# Designing a helical minibinder against an archaeal PEP-utilising enzyme domain

The surface covered by the binder was a patch of helices and loops, mixing nonpolar side chains with polar and charged ones. It belonged to an archaeal PEP-utilising enzyme mobile domain-containing protein, and the binder was an 81-residue miniprotein. All structures and outcomes here were computed predictions, not measurements.

Target: MKANKIIQSGMCVCPGTARGFIRFFRQNERYGKEDIVVMESWLTQQVMAAKGAGALLSKTGGLTSHASIIARELQIPAIVSVDIQSLEKSQEVIVEAEEEQITIL

Starting binder: SNLTPEESARESRRVLREVQRVLDAYERETGADPDFVRAVLDLMEYLRQTPDLEDQELVRRILRASAEFMLREIAAARAAQ

The predicted pose of the binder on its target:
């Protein structure tokens, strides 16, 4: 019997809810709605490259950065300045961006 | 609602002129964030080069949103004078 682990962290830059599997960002990869893409840096080129993802989580970033404008235009749920240390590849999670919460299932 | 390649190119040229004008004012009238400015310039160059009509439409939308942000910053700076 276990309680799901909850990470309450970060700032919502684009609202929405997504359920999927953790994937760490890699250049030249394609992503789909099942992918929760984790980034160490919140950069314009990375957000553009991650279009198609179900949600974006980034260790760094702020509400007014250009990358945040892109995330909103792509309508991808996104949280920045997230404590990503406990996230591991292939974990199934629920991202609730407005609540700034990630639930590890 | 889909544009032909020629219509899309014309719209891109219009957006590029508009965004450049706003960017110049943003740099002149605010403490413009150099990383933000570089990102806008890089997207403007990408828009000039990409033949993909869907990318052209998406990047135009992003550049317009960037210009709206910069215009709000310019307005705030003018109000503080």
């Amino acid at each position: 019997m276990k309680a799901n682990k909850i990470i309450q962290s970060g700032m919502c830059v684009c609202p929405g809810t997504a359920r999927g599997f953790i994937r760490f960002f890699r250049q030249n990869e394609r992503y789909g709605k099942e992918d929760i893409v984790v980034m160490e840096s919140w950069l314009t080129q990375q957000v553009m490259a991650a279009k198609g993802a179900g949600a974006l989580l980034s260790k760094t970033g702020g509400l007014t950065s250009h990358a945040s404008i892109i995330a909103r235009e792509l309508q991808i749920p996104a949280i920045v300045s997230v404590d990503i240390q406990s996230l591991e590849k292939s974990q199934e999670v629920i991202v609730e961006a407005e609540e700034e919460q990630i639930t590890i299932l | 609602s889909n544009l032909t390649p020629e219509e899309s190119a014309r719209e891109s040229r219009r957006v590029l002129r508009e965004v450049q004008r706003v960017l110049d004012a943003y740099e002149r009238e605010t403490g413009a964030d150099p990383d933000f400015v570089r990102a806008v310039l890089d997207l403007m160059e990408y828009l000039r080069q990409t033949p993909d009509l869907e990318d052209q439409e998406l990047v135009r939308r992003i550049l317009r949103a960037s210009a709206e942000f910069m215009l709000r910053e310019i307005a705030a700076a003018r109000a503080a004078q």

At the start, binder helix 2 lay against the target's Thr44, Ser65, His66 and Ile69, while helix 3 reached residues including Lys51, Ile70, Glu73 and Leu74. Each step made substitutions in the best binder so far, called the template, and was compared with it.

Step 1. Arg61Tyr replaced a helix 3 arginine that formed a salt bridge with the target's Glu73. It was predicted to weaken binding greatly, and the starting template stayed. No reliable binding position emerged, probably because neutral tyrosine could not supply the charge pairing.

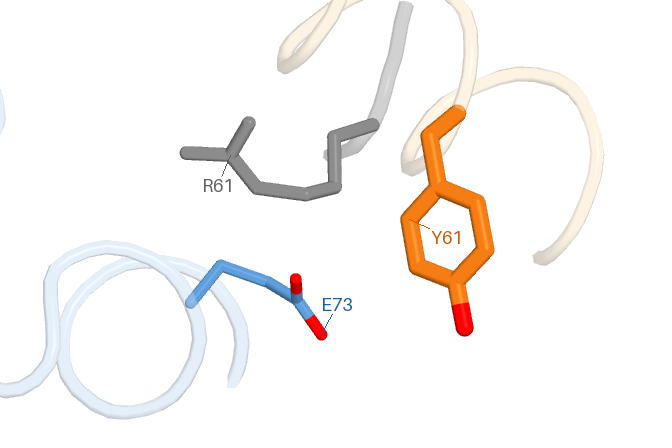
Arg61Tyr beside target Glu73, with the old side chain in gray, the new one in orange and target residues in blue. Here and below, any dashes link polar atoms that lie close in one sampled model; the discussion ignores those that don't recur across predictions.

Step 2. Ala39Ile and Ala65Leu enlarged two alanines, the first touching target Thr44 and His66 from helix 2, the second touching Glu73 from helix 3. The pair was far inferior by the score and was dropped. The binder could not be placed with confidence; either branched side chain might have crowded the interface.

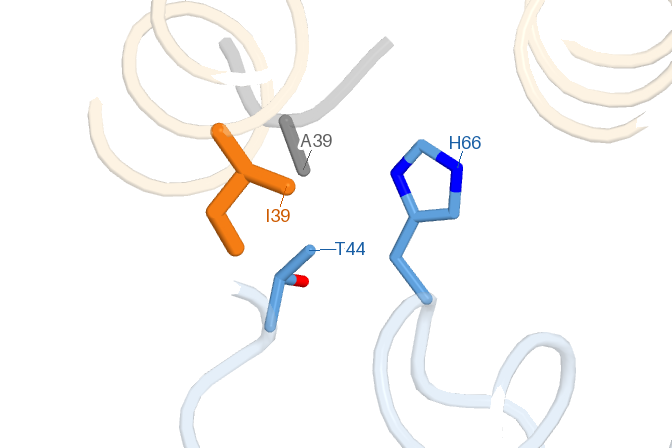
Ala39Ile with target Thr44 and His66.

Step 3. Ala39Tyr came with Ser66Gln, which replaced a helix 3 serine hydrogen-bonded to the target's His66. Together they were predicted to strengthen binding greatly and became the template. The binder shifted, and its Tyr39 lay against target Trp42, Leu43, Leu63 and His66. Its Gln66 kept the hydrogen bond and also touched target Ile69. Binder Asp42 gained contact with target Leu43 and hydrogen bonds to Thr44, while binder Ala65 drew away from Glu73. Broader coverage plausibly helped, but neither substitution could be credited alone.

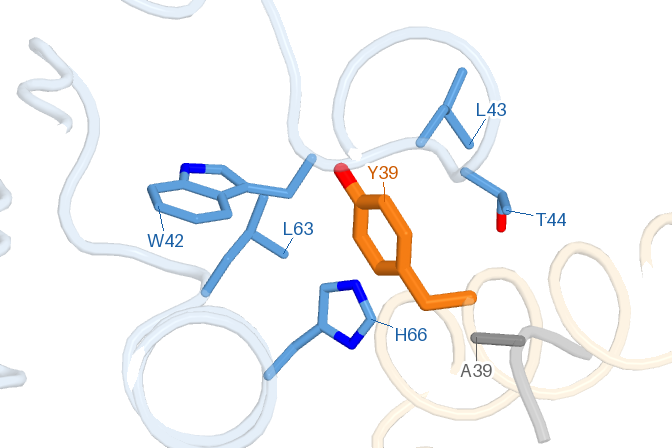
Ala39Tyr with target Trp42, Leu43, Thr44, Leu63 and His66.

Step 4. Phe69Ser removed a helix 3 ring that now rested on the target's Ser65. Predicted binding was severely impaired, so the ring stayed. The variant had no dependable docking position, suggesting that serine was too small to cover this surface.

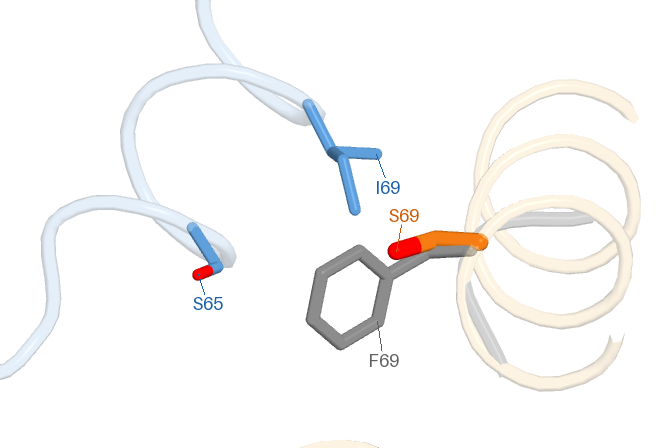
Phe69Ser, overlaid on the template's pose, near target Ser65 and Ile69.

Step 5. Ala65Leu was made alone, at an alanine that only grazed target Ile69 and Glu73. It proved far inferior by the score and was discarded. With no convincing complex to inspect, the likely explanation was too little room for leucine. That might also have accounted for step 2.

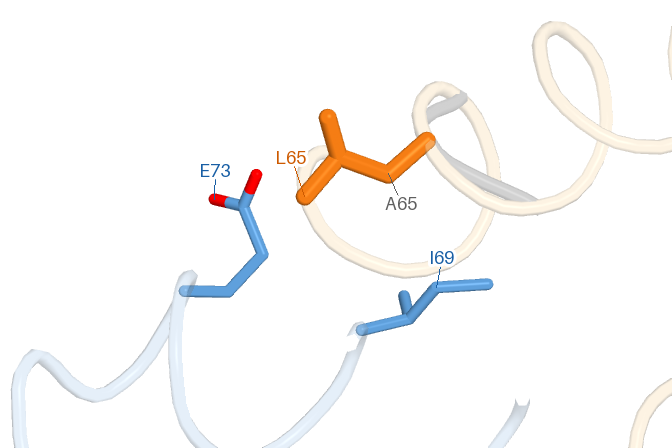
Ala65Leu, overlaid on the template's pose, near target Ile69 and Glu73.

Step 6. Phe36Gln replaced a helix 2 ring lying on target Ser65, His66 and Ile69, and Ala65Asp altered the alanine near Glu73. The pair was predicted to weaken binding sharply and was rejected. The binder's placement became uncertain. Loss of aromatic packing, repulsion between the new aspartate and Glu73, or both could have been responsible.

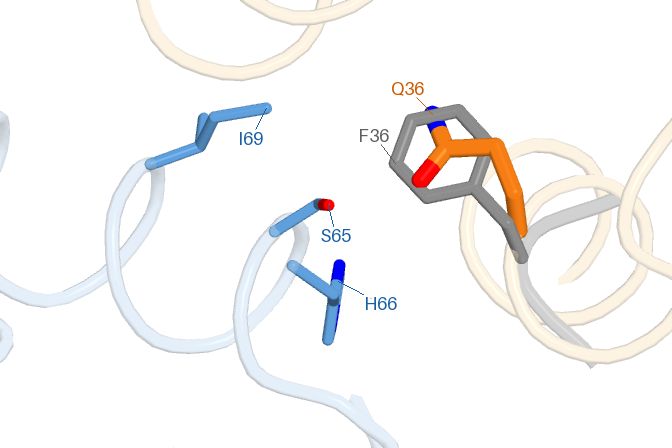
Phe36Gln, overlaid on the template's pose, near target Ser65, His66 and Ile69.

Step 7. Tyr39Ala and Tyr46His changed two helix 2 tyrosines. The first covered target Trp42, Leu43, Leu63 and His66, and the second covered Thr44, Gln45 and Met48. A large loss of predicted binding left the template unchanged. Binder Ala39 touched only target His66, binder His46 made no lasting contact, and binder Asp42 lost its hold on target Leu43 and Thr44. Helix 2 seemed to have loosened, though the two effects could not be separated here.

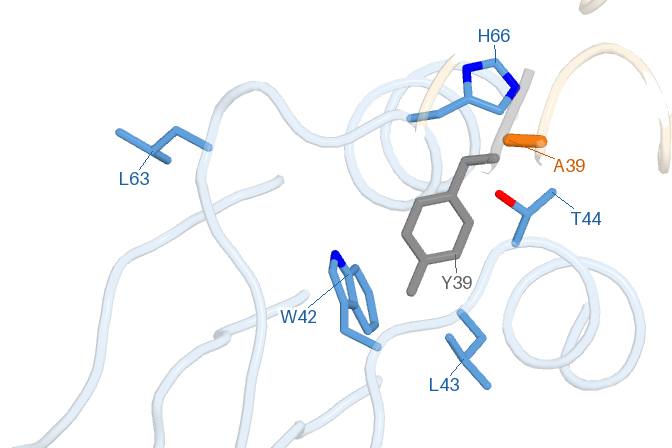
Tyr39Ala with target Trp42, Leu43, Thr44, Leu63 and His66.

Step 8. Phe69Met exchanged the ring on target Ser65 for a flexible nonpolar chain. This was predicted to impair binding heavily and was not kept. No trustworthy pose was found. Taken with the serine result, it suggested that a flat, rigid shape mattered more than hydrophobicity alone.

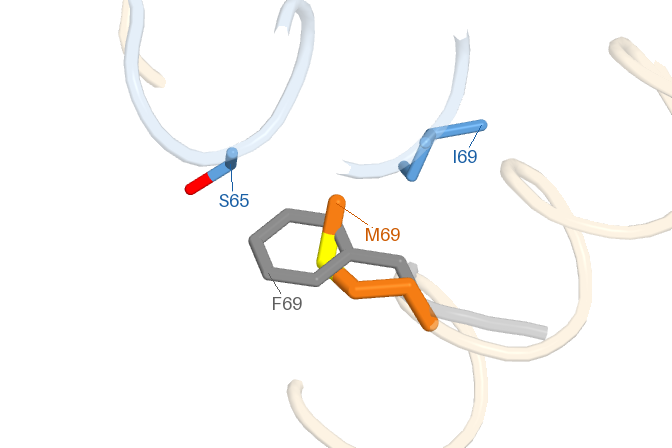
Phe69Met, overlaid on the template's pose, near target Ser65 and Ile69.

Step 9. Tyr39Leu and Tyr46Leu put aliphatic side chains where the tyrosines met the target's Trp42 and Met48 regions. The variant was far inferior by the score, and both tyrosines remained. It found no settled position, perhaps because leucine lacked a ring's reach and broad face at one or both sites.

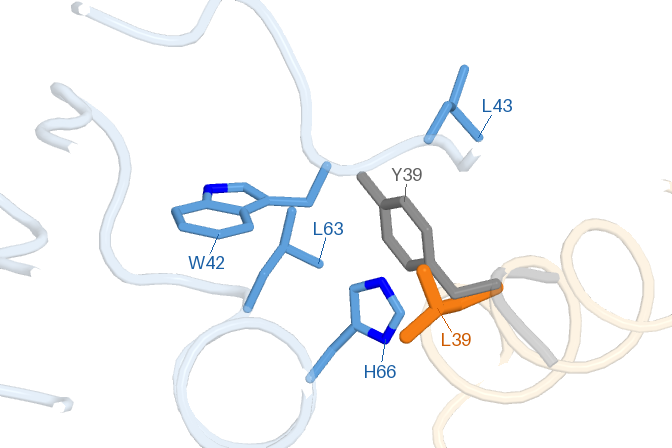
Tyr39Leu, overlaid on the template's pose, near target Trp42, Leu43, Leu63 and His66.

Step 10. Leu43Thr replaced a helix 2 leucine touching target Thr44, and Phe69His replaced the ring on Ser65. The pair was predicted to improve binding and became the template. Binder Thr43 both touched and hydrogen-bonded to target Thr44, while binder His69 rested on target Ile69. The binder's Asp55 gained contact with target Met48 and its Ala65 with Glu73, although its Asp42 lost one hydrogen bond to Thr44. The new hydroxyl plausibly suited its polar neighbour, and histidine preserved a flat ring, but their separate contributions were unknown.

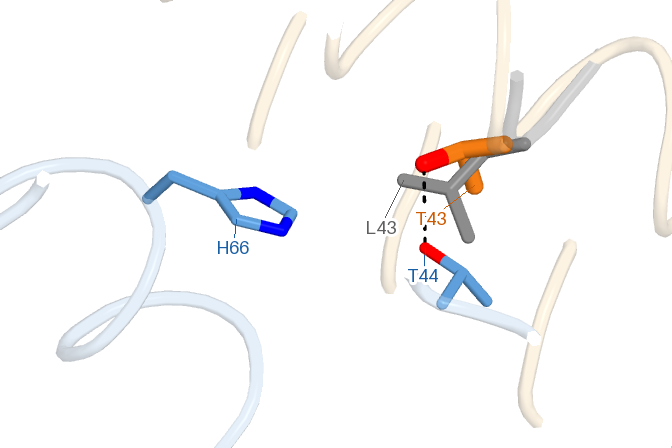
Leu43Thr with target Thr44 and His66.

Step 11. Tyr39Ala, now alone, removed the ring covering target Trp42, Leu43, Leu63 and His66. Predicted binding was essentially unchanged, and the template kept tyrosine. Alanine touched only His66, so the other contacts appeared dispensable. This pointed toward Tyr46His as the main problem in step 7, although the template had since changed.

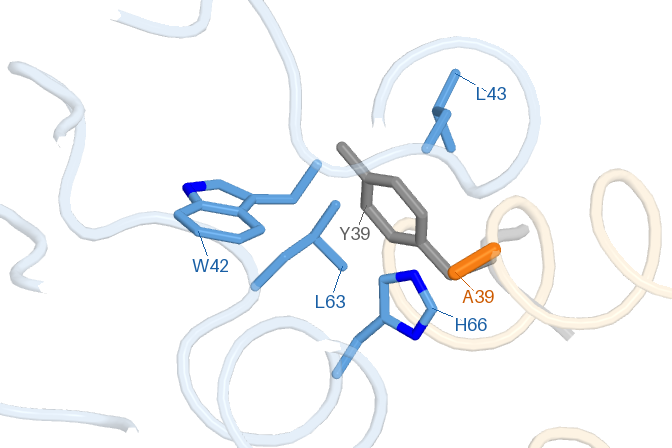
Tyr39Ala with target Trp42, Leu43, Leu63 and His66.

Step 12. Asp42Trp replaced a helix 2 aspartate that touched target Leu43 and hydrogen-bonded to the Thr44 backbone. Thr43Tyr replaced its neighbour, also hydrogen-bonded to Thr44. They were predicted to weaken binding greatly and were set aside. No clear pose remained; large rings may have crowded this spot while disrupting its hydrogen bonds.

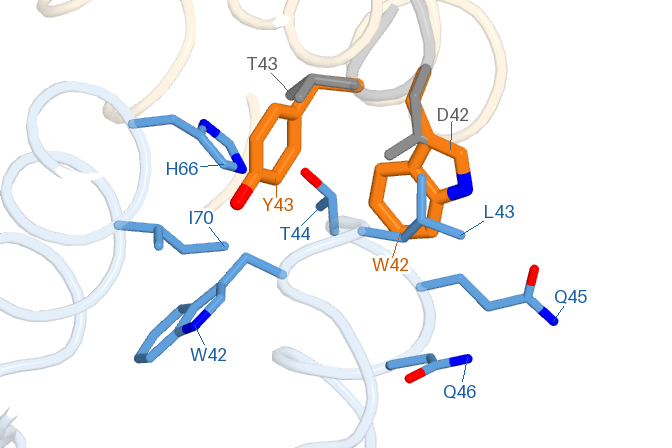
Asp42Trp and Thr43Tyr, overlaid on the template's pose, near target residues including Leu43, Thr44, Gln45 and His66.

Step 13. Asp42Ile removed the carboxylate at the target's Thr44 backbone, and Ile62Arg replaced a helix 3 residue lying on Ile70 and Glu73. Far inferior by the score, the variant was abandoned. Its docking was unresolved. Isoleucine's side chain could not accept a hydrogen bond, and arginine may have placed charge against nonpolar Ile70, so either was suspect.

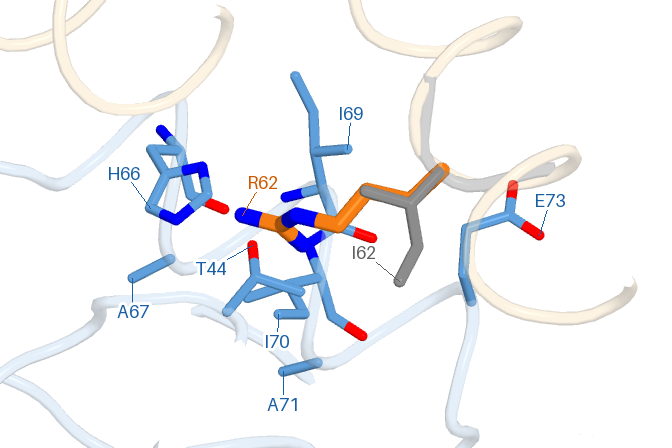
Ile62Arg, overlaid on the template's pose, near target residues including Ile69, Ile70 and Glu73.

Step 14. Asp42Glu added one methylene to the acid contacting target Leu43 and the Thr44 backbone. It was predicted to strengthen binding and was carried forward. Glutamate touched Leu43 and Thr44 and hydrogen-bonded to the backbones of Thr44 and Gln45 and to the Thr44 side chain. Binder Phe36 also gained contact with target Leu63. The extra reach probably let the carboxylate meet more donors at the start of this target helix.

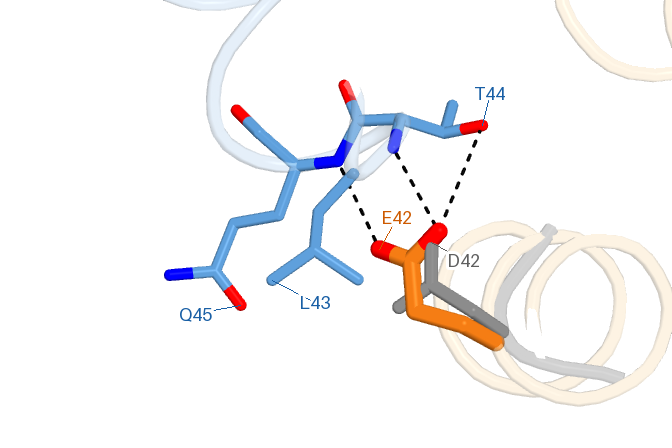
Asp42Glu with target Leu43, Thr44 and Gln45.

Step 15. Tyr39Trp enlarged the ring on target Trp42, Leu43, Leu63 and His66. The two designs were about level by the score, so tyrosine stayed. Tryptophan hydrogen-bonded to the target's Trp42 backbone and to Thr44, and touched His66, Ile69 and Ile70. However, binder Phe36 lost target Leu63, and binder Gln66 lost target His66 and Ile69. Gains and losses apparently cancelled.

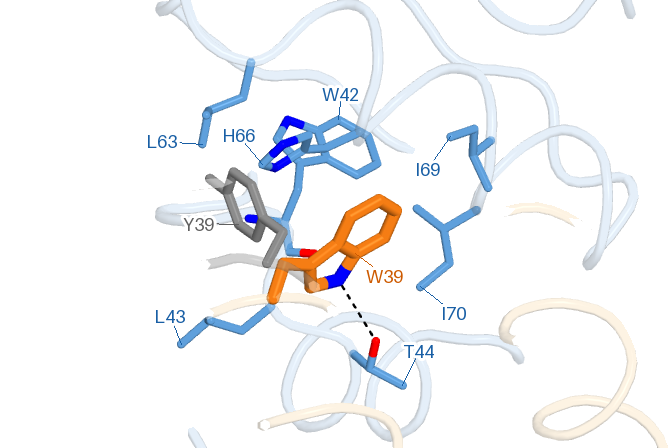
Tyr39Trp with target Trp42, Leu43, Thr44, Leu63, His66, Ile69 and Ile70.

Step 16. Asp55Pro replaced a helix 3 aspartate that touched target Met48 and formed a salt bridge with Lys51. Binding was predicted to weaken drastically, and aspartate was retained. The complex could not be modelled confidently. Proline removed the charge pair and may also have distorted the backbone.

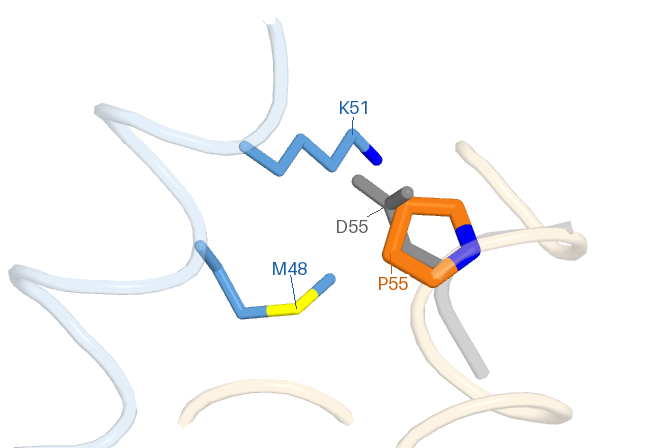
Asp55Pro, overlaid on the template's pose, near target Met48 and Lys51.

Step 17. Tyr39Asp put an acid in place of the ring by target Trp42 and Leu63, while Thr43Tyr replaced the hydrogen-bonding partner of Thr44. The combination was predicted to impair binding severely and was dropped. No reliable pose appeared. Tyrosine at binder position 43, shared with step 12, might have been too bulky, but charge beside nonpolar target residues was another possible cause.

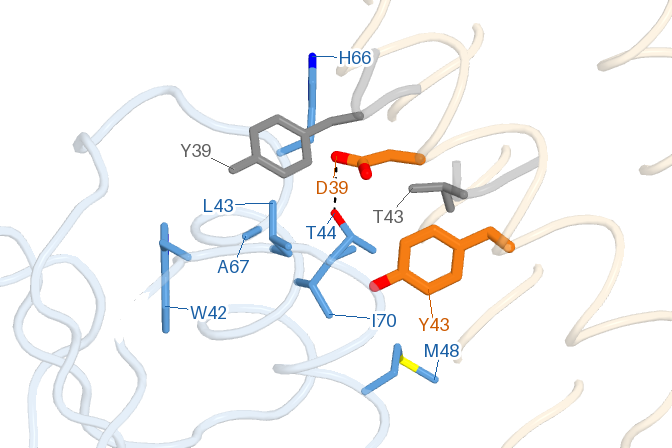
Tyr39Asp and Thr43Tyr with target residues including Trp42, Leu43, Thr44 and His66.

Step 18. Glu42Met removed the carboxylate bonded to target Thr44 and Gln45, and Ile62Val shortened the side chain on Ile70 and Glu73. This variant was far inferior by the score and was not adopted. Its placement was uncertain. Lost hydrogen bonds seemed the likelier cause, although thinner packing could have contributed.

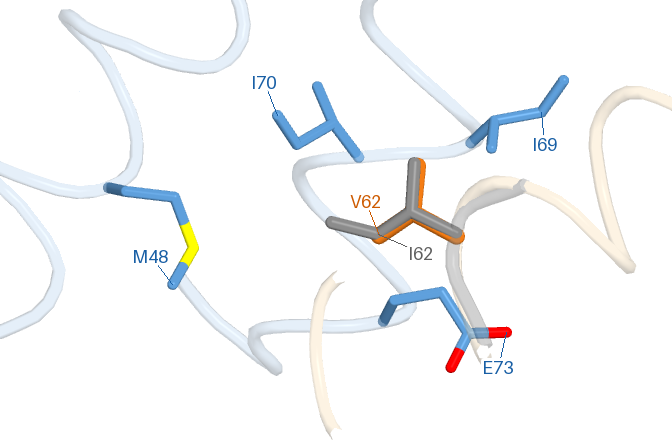
Ile62Val, overlaid on the template's pose, near target Met48, Ile69, Ile70 and Glu73.

Step 19. Tyr39Arg and Tyr46Leu replaced the rings covering the target's Trp42 and Met48 regions. They were predicted to weaken binding greatly, and the template stood. Binder Arg39 touched only target Leu43 and His66, and binder Asp35 picked up Leu63. Binder Leu46 kept target Thr44 and Gln45 but missed Met48. That loss fitted an important role for Tyr46, though arginine might also have been costly.

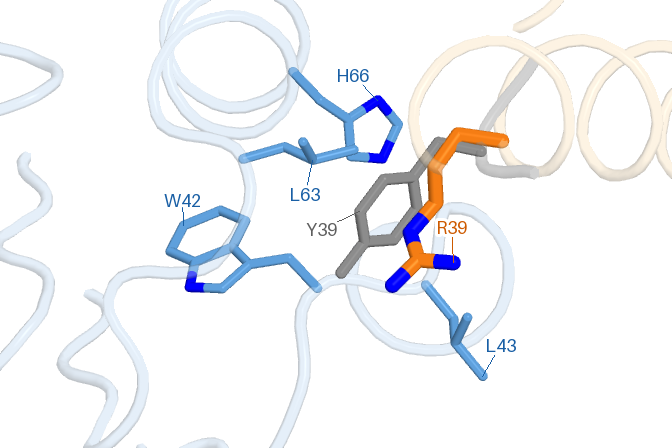
Tyr39Arg with target Trp42, Leu43, Leu63 and His66.

The best design was the template from step 14, carrying Ala39Tyr, Asp42Glu, Leu43Thr, Ser66Gln and Phe69His. It was far superior to the starting binder by the score, and its interface was predicted with confidence.

Final binder: SNLTPEESARESRRVLREVQRVLDAYERETGADPDFVRYVLETMEYLRQTPDLEDQELVRRILRAQAEHMLREIAAARAAQ

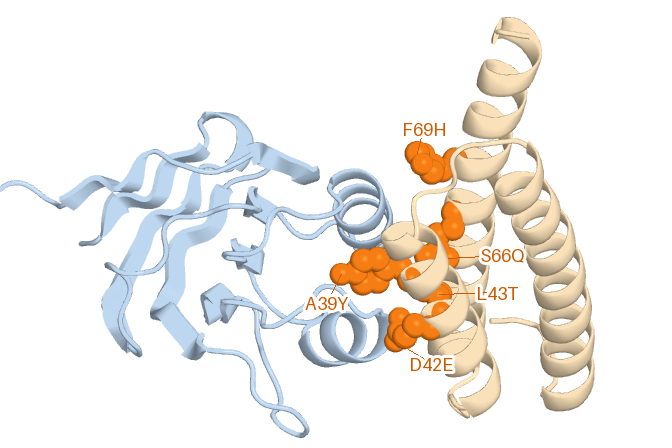
The final complex, with the target in pale blue, the binder in pale orange and side chains differing from the start as orange spheres.

On binder helix 2, the predictions favored hydrogen-bonding groups facing target Thr44 and Gln45, with glutamate at position 42 and, less certainly, threonine at 43. Binder Phe36 covered target Leu63, His66 and Ile69, and binder Tyr46 reached Met48. Both rings seemed worth keeping, though neither was changed alone. Position 39 was more permissive, accepting alanine or tryptophan in place of tyrosine.

On helix 3, the predictions favored charge pairs from binder Asp55 to target Lys51 and from binder Arg61 to target Glu73. Between them, the binder's Leu58, Val59 and Ile62 covered the target's nonpolar Met48, Ile70 and Leu74, and its Gln66 hydrogen-bonded to target His66. A small side chain was preferred at binder position 65 and a flat ring at 69. The clearest things to avoid were breaking either salt bridge, leucine at 65, and serine or methionine at 69. Paired substitutions also cautioned against nonpolar residues at 42, tyrosine at 43 and replacing Tyr46.